# Side-chain changes in a minibinder for an acyl carrier protein

Target, the acyl carrier protein of an Alphaproteobacteria bacterium: MSKRRSRHSPGPEAIAKAVSEMLCRVCEQPAVALPGDLPLAEVPNIDSLRLLQAIALLEEQFSIEIEVVALERLQRVRDIVAIISDALPEE

Starting binder, 68 residues: NSKLLTKVEFAEEFAEENGEKFEEEEAEVAEKAEEGGEEAREAIMELFIKILAEYKEAWQEYLEENEQ

Predicted structure:
């Protein structure tokens, strides 16, 4: 009858989980869910190169390119989540 | 032949090439962070954003130089 089209895109919870895991991973911390309102500067053990690595790895994982103008607004963990969500193709 | 560095590999080389510069900037920010406060957090985020922007510009230039 009708052909079912299935589009897989991660939801906000899946994106948030991936972001938290990557930040913890590059910072060599136990994998825990980071609060969305946590300032990135307060992520345990964070530094500029670790954040850079996390961003590059997340871009690879989601097959996206994050624009510089979007990065200029980063403050909190949830901002990365929103940027990734906005960069993914529409459902 | 058309296979070049991945984005992650490029980010690692960027960090290596600029590491001493960034270590100096991070040391200055780390001193502020030990003193605490909102100014320290803002300085740290400004550094993060600056480095990310430098990386993205370098990555874009790499892609353009290797576009045939």
């Amino acid at each position: 009858m009708s052909k079912r089209r299935s589009r897989h895109s991660p939801g906000p919870e899946a994106i948030a989980k991936a972001v938290s895991e990557m930040l913890c991973r590059v910072c060599e911390q136990p994998a825990v869910a980071l609060p969305g309102d946590l300032p990135l500067a307060e992520v345990p053990n964070i530094d500029s190169l670790r954040l850079l690595q996390a961003i590059a790895l997340l871009e690879e994982q989601f097959s996206i390119e994050i624009e510089v103008v979007a990065l200029e607004r980063l403050q909190r963990v949830r901002d990365i989540v929103a940027i990734i969500s906005d960069a993914l193709p529409e459902e | 032949n058309s296979k070049l560095l991945t984005k992650v590999e490029f980010a690692e080389e960027f960090a290596e090439e600029n590491g001493e510069k960034f270590e100096e900037e991070e040391a200055e920010v780390a001193e502020k962070a030990e003193e605490g406060g909102e100014e320290a957090r803002e300085a740290i985020m400004e550094l993060f954003i600056k480095i990310l922007a430098e990386y993205k510009e370098a990555w874009q230039e790499y892609l353009e130089e290797n576009e045939q």

The site is mostly helical. Target L49, L51, L52, I55 and L71 form a hydrophobic surface, with target D47 and S48 at one edge and the acidic target residues E59 and E65 at another. The binder meets it with helices 1 and 2. All structures here are modelled, and each effect on binding is a computed judgment of the interface rather than a measurement.

Each mutant is compared with its parent, the best design up to that point. Residues belong to the binder unless labelled as the target's.

## Around target S48

F48Y, in helix 2, is favored by the calculation. The phenylalanine lies against target I46, D47, S48 and L51, and tyrosine trades target I46 for target A41 while keeping the rest. A ring with a polar tip plausibly suits this boundary between polar and hydrophobic surface, although no new hydrogen bond appears. This mutant becomes the parent.

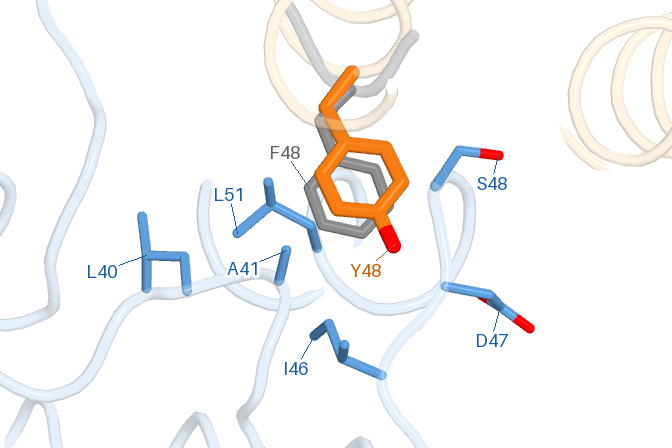
F48Y, with the old side chain in gray, the new one in orange, and target L40, A41, I46, D47, S48 and L51 in blue. The close-ups each come from a single predicted structure, whose polar contacts are dashed; the text counts only contacts that most of the models share.

With E26T, in helix 1, predicted affinity falls. The glutamate rests against target D47 and hydrogen-bonds to the side chain and backbone of target S48. Threonine only grazes that serine, probably because it is too short to reach the same partners. Y48 also loses target A41. The parent keeps E26.

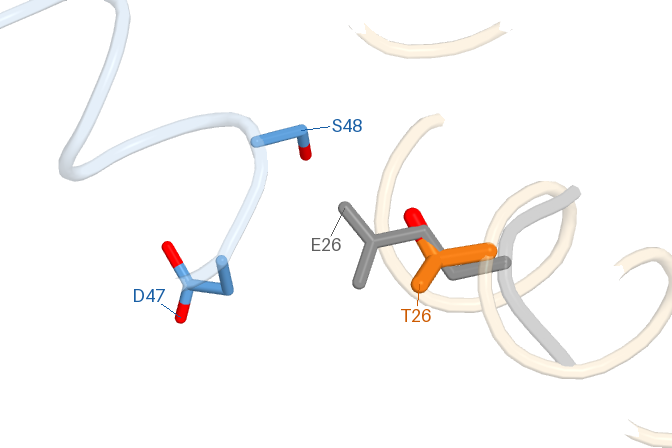
E26T beside target D47 and S48.

## The hydrophobic centre and its flanks

L52Q, in helix 2, underperforms in silico. The leucine sits among target L51, L52, I55 and L71. Glutamine loses target L51 and puts an amide in nonpolar surroundings, where shedding water is likely to be costly. Q60 gains a hydrogen bond to target E65, but K7 and K56 lose their salt bridges to it, and Y48 slips off target A41. The change is dropped.

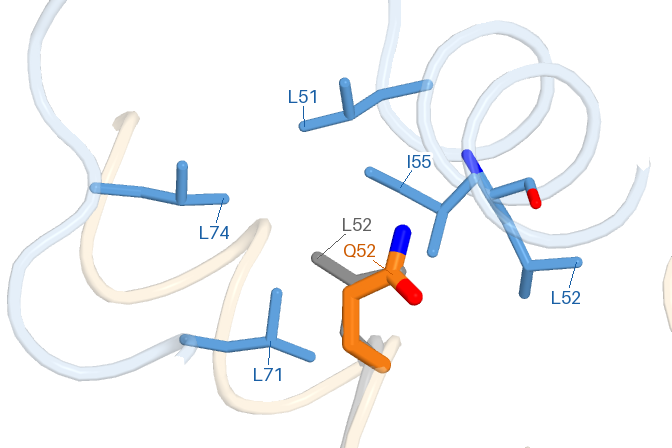
L52Q among target L51, L52, I55, L71 and L74.

V8F/L52F/A53M is strongly disfavored by the calculation. In helix 1, F8 keeps the valine's contact with target L57 but loses target E60. In helix 2, F52 gives up target L51, while M53 settles against target V68, which alanine only brushes. Y48 again loses target A41. The extra bulk may keep the helices from seating closely, though no single change can be blamed. None is kept.

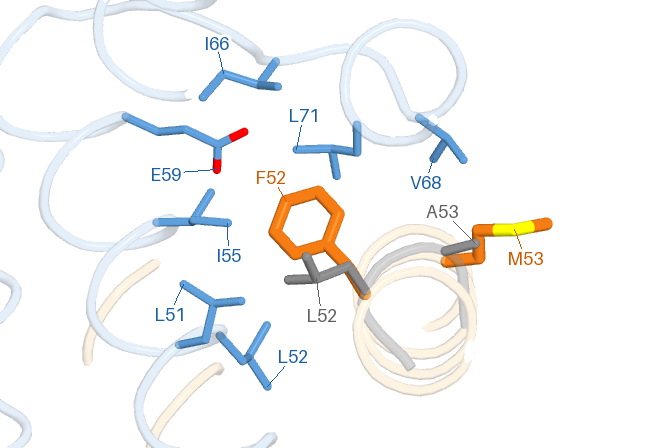
L52F and A53M with nearby target residues, including L51, L52, I55, V68 and L71.

Predicted affinity falls sharply for F14Y/Y55L/K56R. In helix 1, Y14 retains little of the phenylalanine's contact with target L52, whereas L55 in helix 2 still meets that residue. Like the lysine, R56 pairs with target E59 and hydrogen-bonds to the backbone of target I66. It also leans on that isoleucine, but loses target L71 and the salt bridge to target E65. Elsewhere, V8 gains target A56, K7 loses target E65 and Y48 loses target A41. Poorer packing and charge pairing may both contribute, and the parent stands.

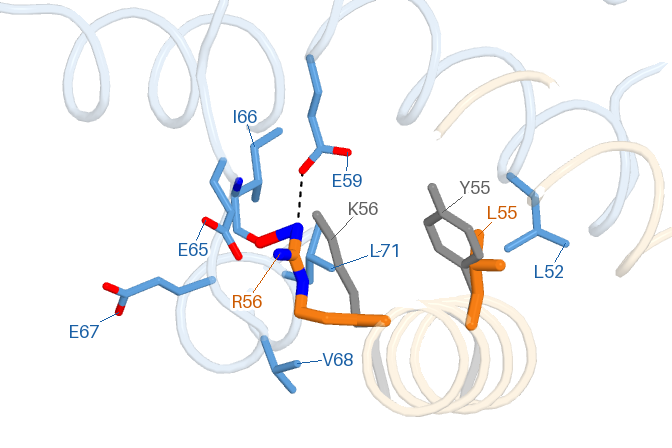
K56R and Y55L near target L52, E59, E65, I66, V68 and L71.

E23L/Y55F/Q60Y outperforms the parent in silico. E23, in helix 1, has no stable partner on the target, but leucine reaches target D47 and L49, adding hydrophobic contact and removing a negative charge near an aspartate. F55 keeps the tyrosine's contact with target L52. In helix 2, Y60 lies against target E65 and hydrogen-bonds to it, where glutamine hardly reaches. A15 loses its packing against target L49. This mutant alone cannot apportion the credit, and all three changes are carried forward.

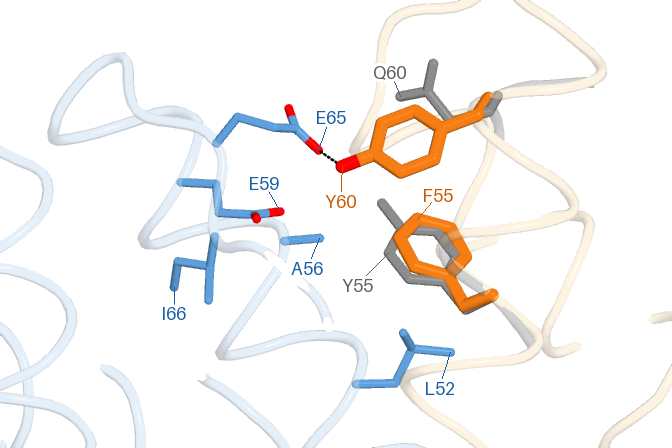
Y55F and Q60Y with target L52, A56, E59, E65 and I66.

A15W/F22P/R41N is expected to hurt considerably. In helix 1, W15 reaches target S48 and L49, far more than alanine manages, but P22 abandons the phenylalanine's contact with target L49 and only skims target S48. In helix 2, N41 exchanges target P39 for target A41, and a salt bridge to target E42 for a hydrogen bond. L23, E26 and Y48 each lose some packing. Proline lacks the backbone NH that a helix uses, so distortion is a plausible cause, though it is not tested separately. The mutant is set aside.

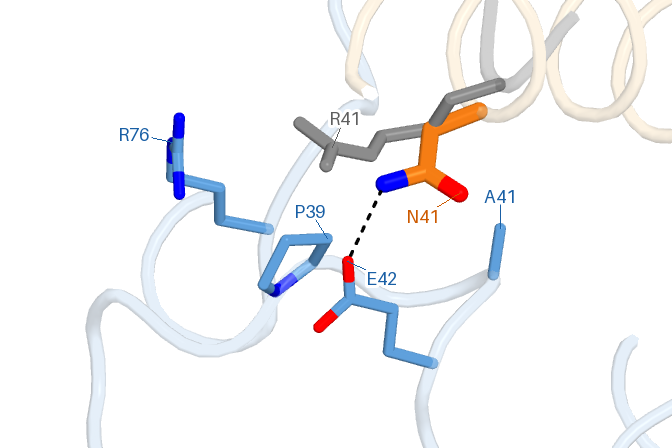
R41N near target P39, A41, E42 and R76.

## Along binder helix 2

Y60L is predicted to be neutral. The tyrosine's hydrogen bond and packing with target E65 disappear, and leucine finds no lasting partner. Those contacts therefore seem to add little, perhaps because water competes for the glutamate. The parent retains Y60.

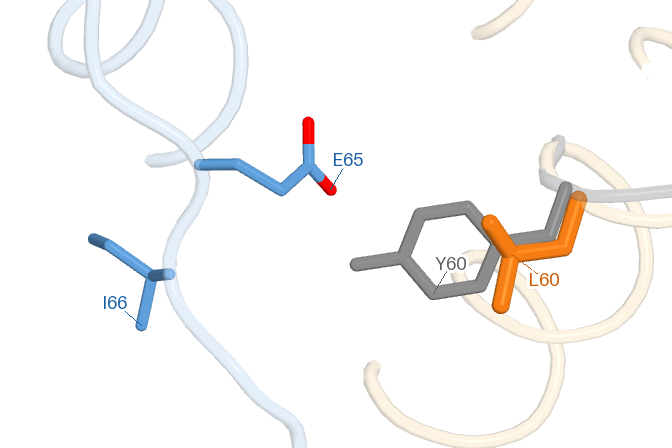
Y60L beside target E65 and I66.

Y60I leaves predicted affinity about where it is. Isoleucine likewise lets go of target E65, and is not adopted. The tolerance at this position suggests that the gain from E23L/Y55F/Q60Y does not depend on the tyrosine's hydrogen bond.

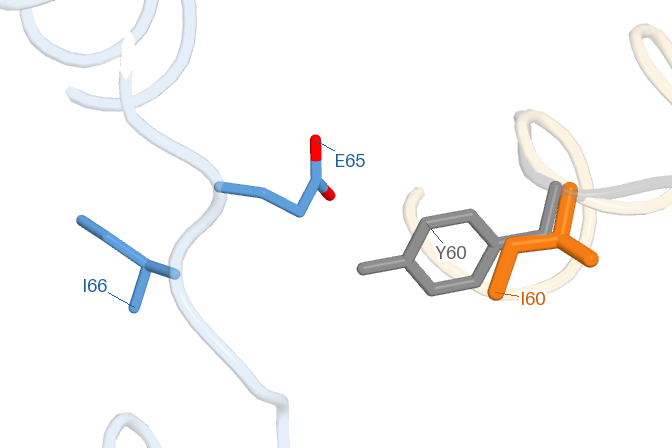
Y60I beside target E65 and I66.

The calculation neither favors nor disfavors F55W. The larger ring keeps target L52 and extends to target I55 and A56, and K7 gains a hydrogen bond to the backbone of target I64. However, binder L52 loses target I55, and I49 loses target L71. Tryptophan appears to redistribute contact without a net gain, so F55 stays.

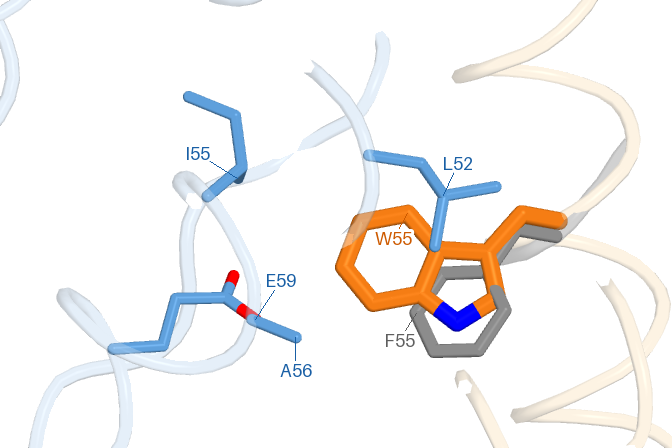
F55W with target L52, I55, A56 and E59.

M45Y is predicted to be deleterious. Methionine fits against target L40, A41 and L74. Tyrosine contacts target A41 and Q75 and hydrogen-bonds to their backbones, but leaves the leucines. A53 gains target V68, while R41 moves away from target P39 and R76, and Y48 from target D47. The new hydrogen bonds apparently cannot replace the fit of a flexible, nonpolar side chain, and M45 remains.

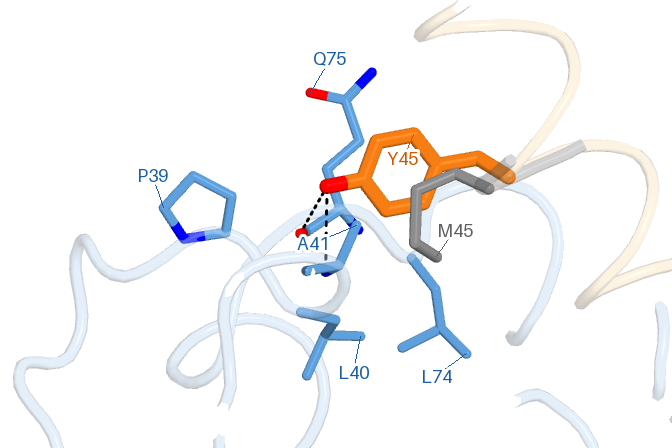
M45Y among target P39, L40, A41, L74 and Q75.

## Binder helix 1 and the periphery

E26M underperforms by a wide margin in silico. Methionine makes only glancing contact with target D47 and S48, and the hydrogen bonds to the serine vanish. L23 loses target D47 and L49 and Y48 loses target A41, although A15 regains target L49. Taken with E26T, this suggests that neither length nor polarity suffices alone. Glutamate offers reach and hydrogen-bond acceptors together, which seems to outweigh the like charge of target D47. The parent is unchanged.

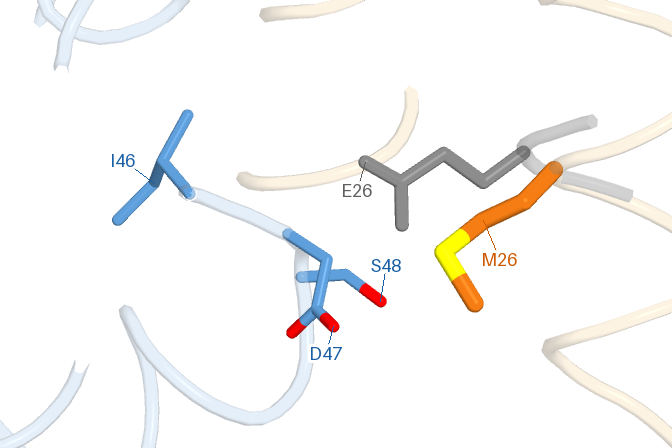
E26M next to target I46, D47 and S48.

V8I is expected to make little difference. Isoleucine keeps the valine's contacts with target L57 and E60 and adds target A56, while K7 loses its packing against target E59. The gain and loss may offset each other, and the change is not carried forward.

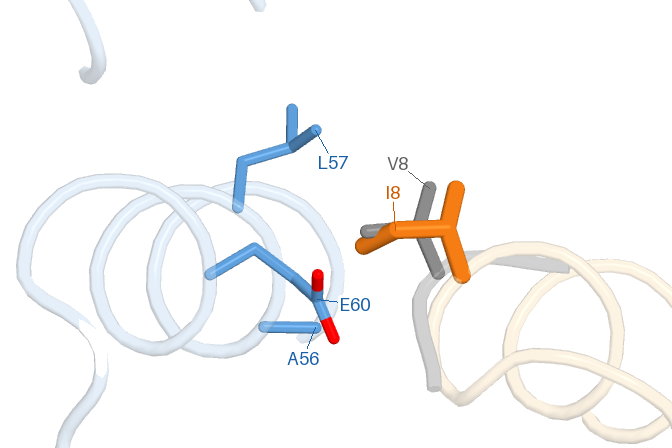
V8I with target A56, L57 and E60.

The calculation heavily disfavors A11W/E26Y/Y60R. In the parent, A11 just reaches target A56, E26 hydrogen-bonds to target S48, and Y60 to target E65. The mutant cannot be placed reliably on the target, so there are no new contacts to explain the result. A cost from replacing E26 would fit the earlier mutants, but the other changes may matter too. All are discarded.

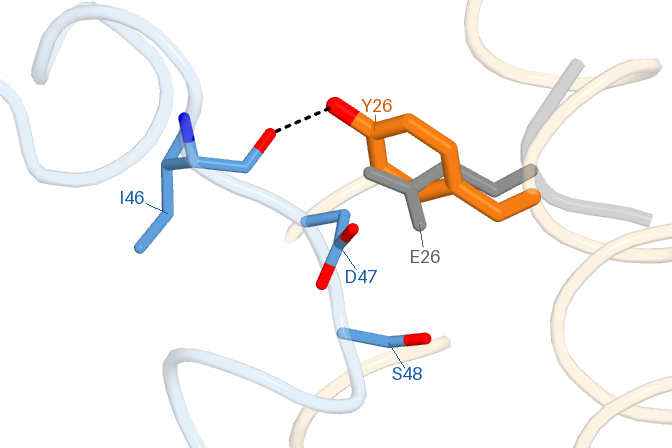
E26Y with target I46, D47 and S48.

Predicted affinity rises with A15I. Alanine scarcely meets target L49, whereas isoleucine nestles against target L49 and L52, probably filling spare room on the hydrophobic surface. K7 gains a hydrogen bond to the backbone of target I64 and F55 reaches target A56, while K56 loses its packing against target L71, and Y60 against target E65. This mutant becomes the parent.

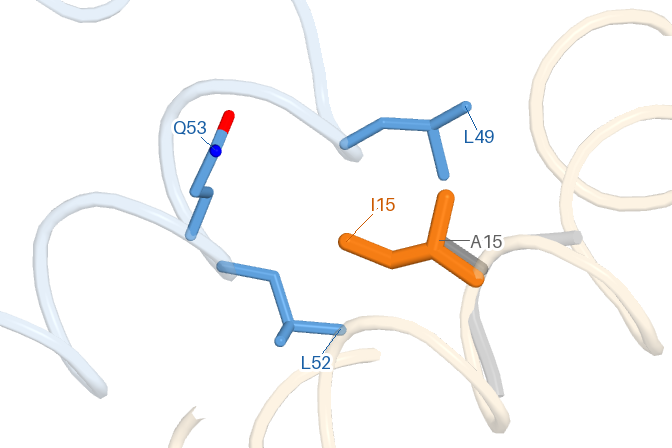
A15I beside target L49, L52 and Q53.

S2N, in the N-terminal loop, performs on a par with the parent in silico. Neither serine nor asparagine holds a contact with the target. I15 picks up target Q53 without an evident benefit, and S2 is retained.

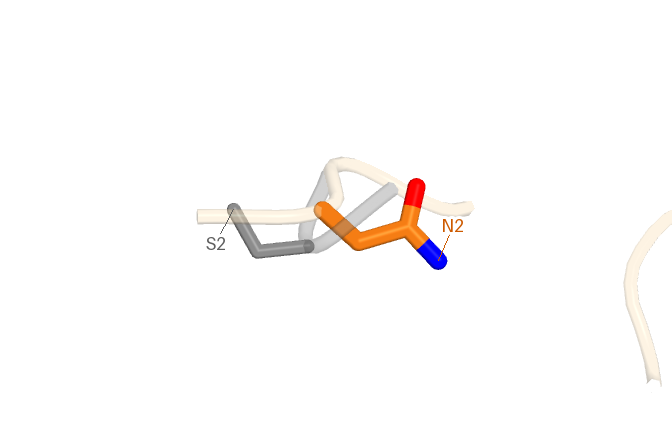
S2N, with no target residue close enough to be drawn.

## The whole interface

The best design is A15I/E23L/F48Y/Y55F/Q60Y. The calculation strongly favors it over the starting binder, and its interface is predicted with confidence.

Final binder: NSKLLTKVEFAEEFIEENGEKFLEEEAEVAEKAEEGGEEAREAIMELYIKILAEFKEAWYEYLEENEQ

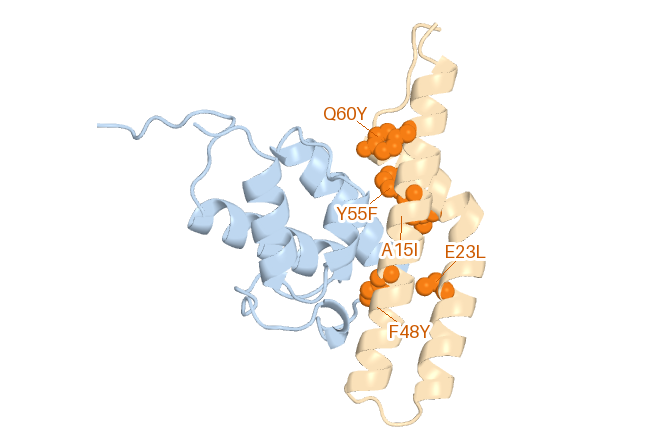
The final complex, with the target in pale blue, the binder in pale orange and the side chains that differ from the start as orange spheres.

The predictions favor well-fitted nonpolar side chains over the target's leucines. F14, I15, F22 and L23 cover the patch formed by target L49 and L52, binder L52 occupies the centre, and M45 reaches target L40 and L74. Position 55 accepts phenylalanine or tryptophan, and position 8 valine or isoleucine. Near target S48, the preference is for tyrosine at 48 and a hydrogen-bonding glutamate at 26. K7 and K56 pair with target E59 and E65, and R41 with target E42, though none of these charges is tested alone. Positions 2 and 60 tolerate the single changes tried.

The predictions argue against replacing E26, putting a polar side chain at binder position 52, or exchanging M45 for tyrosine. With less certainty, since the changes come in groups, they also discourage proline within helix 1 and enlarging several interface side chains at once. Added contact is best placed where it fills open hydrophobic surface and leaves the packing and hydrogen bonds around target S48 intact.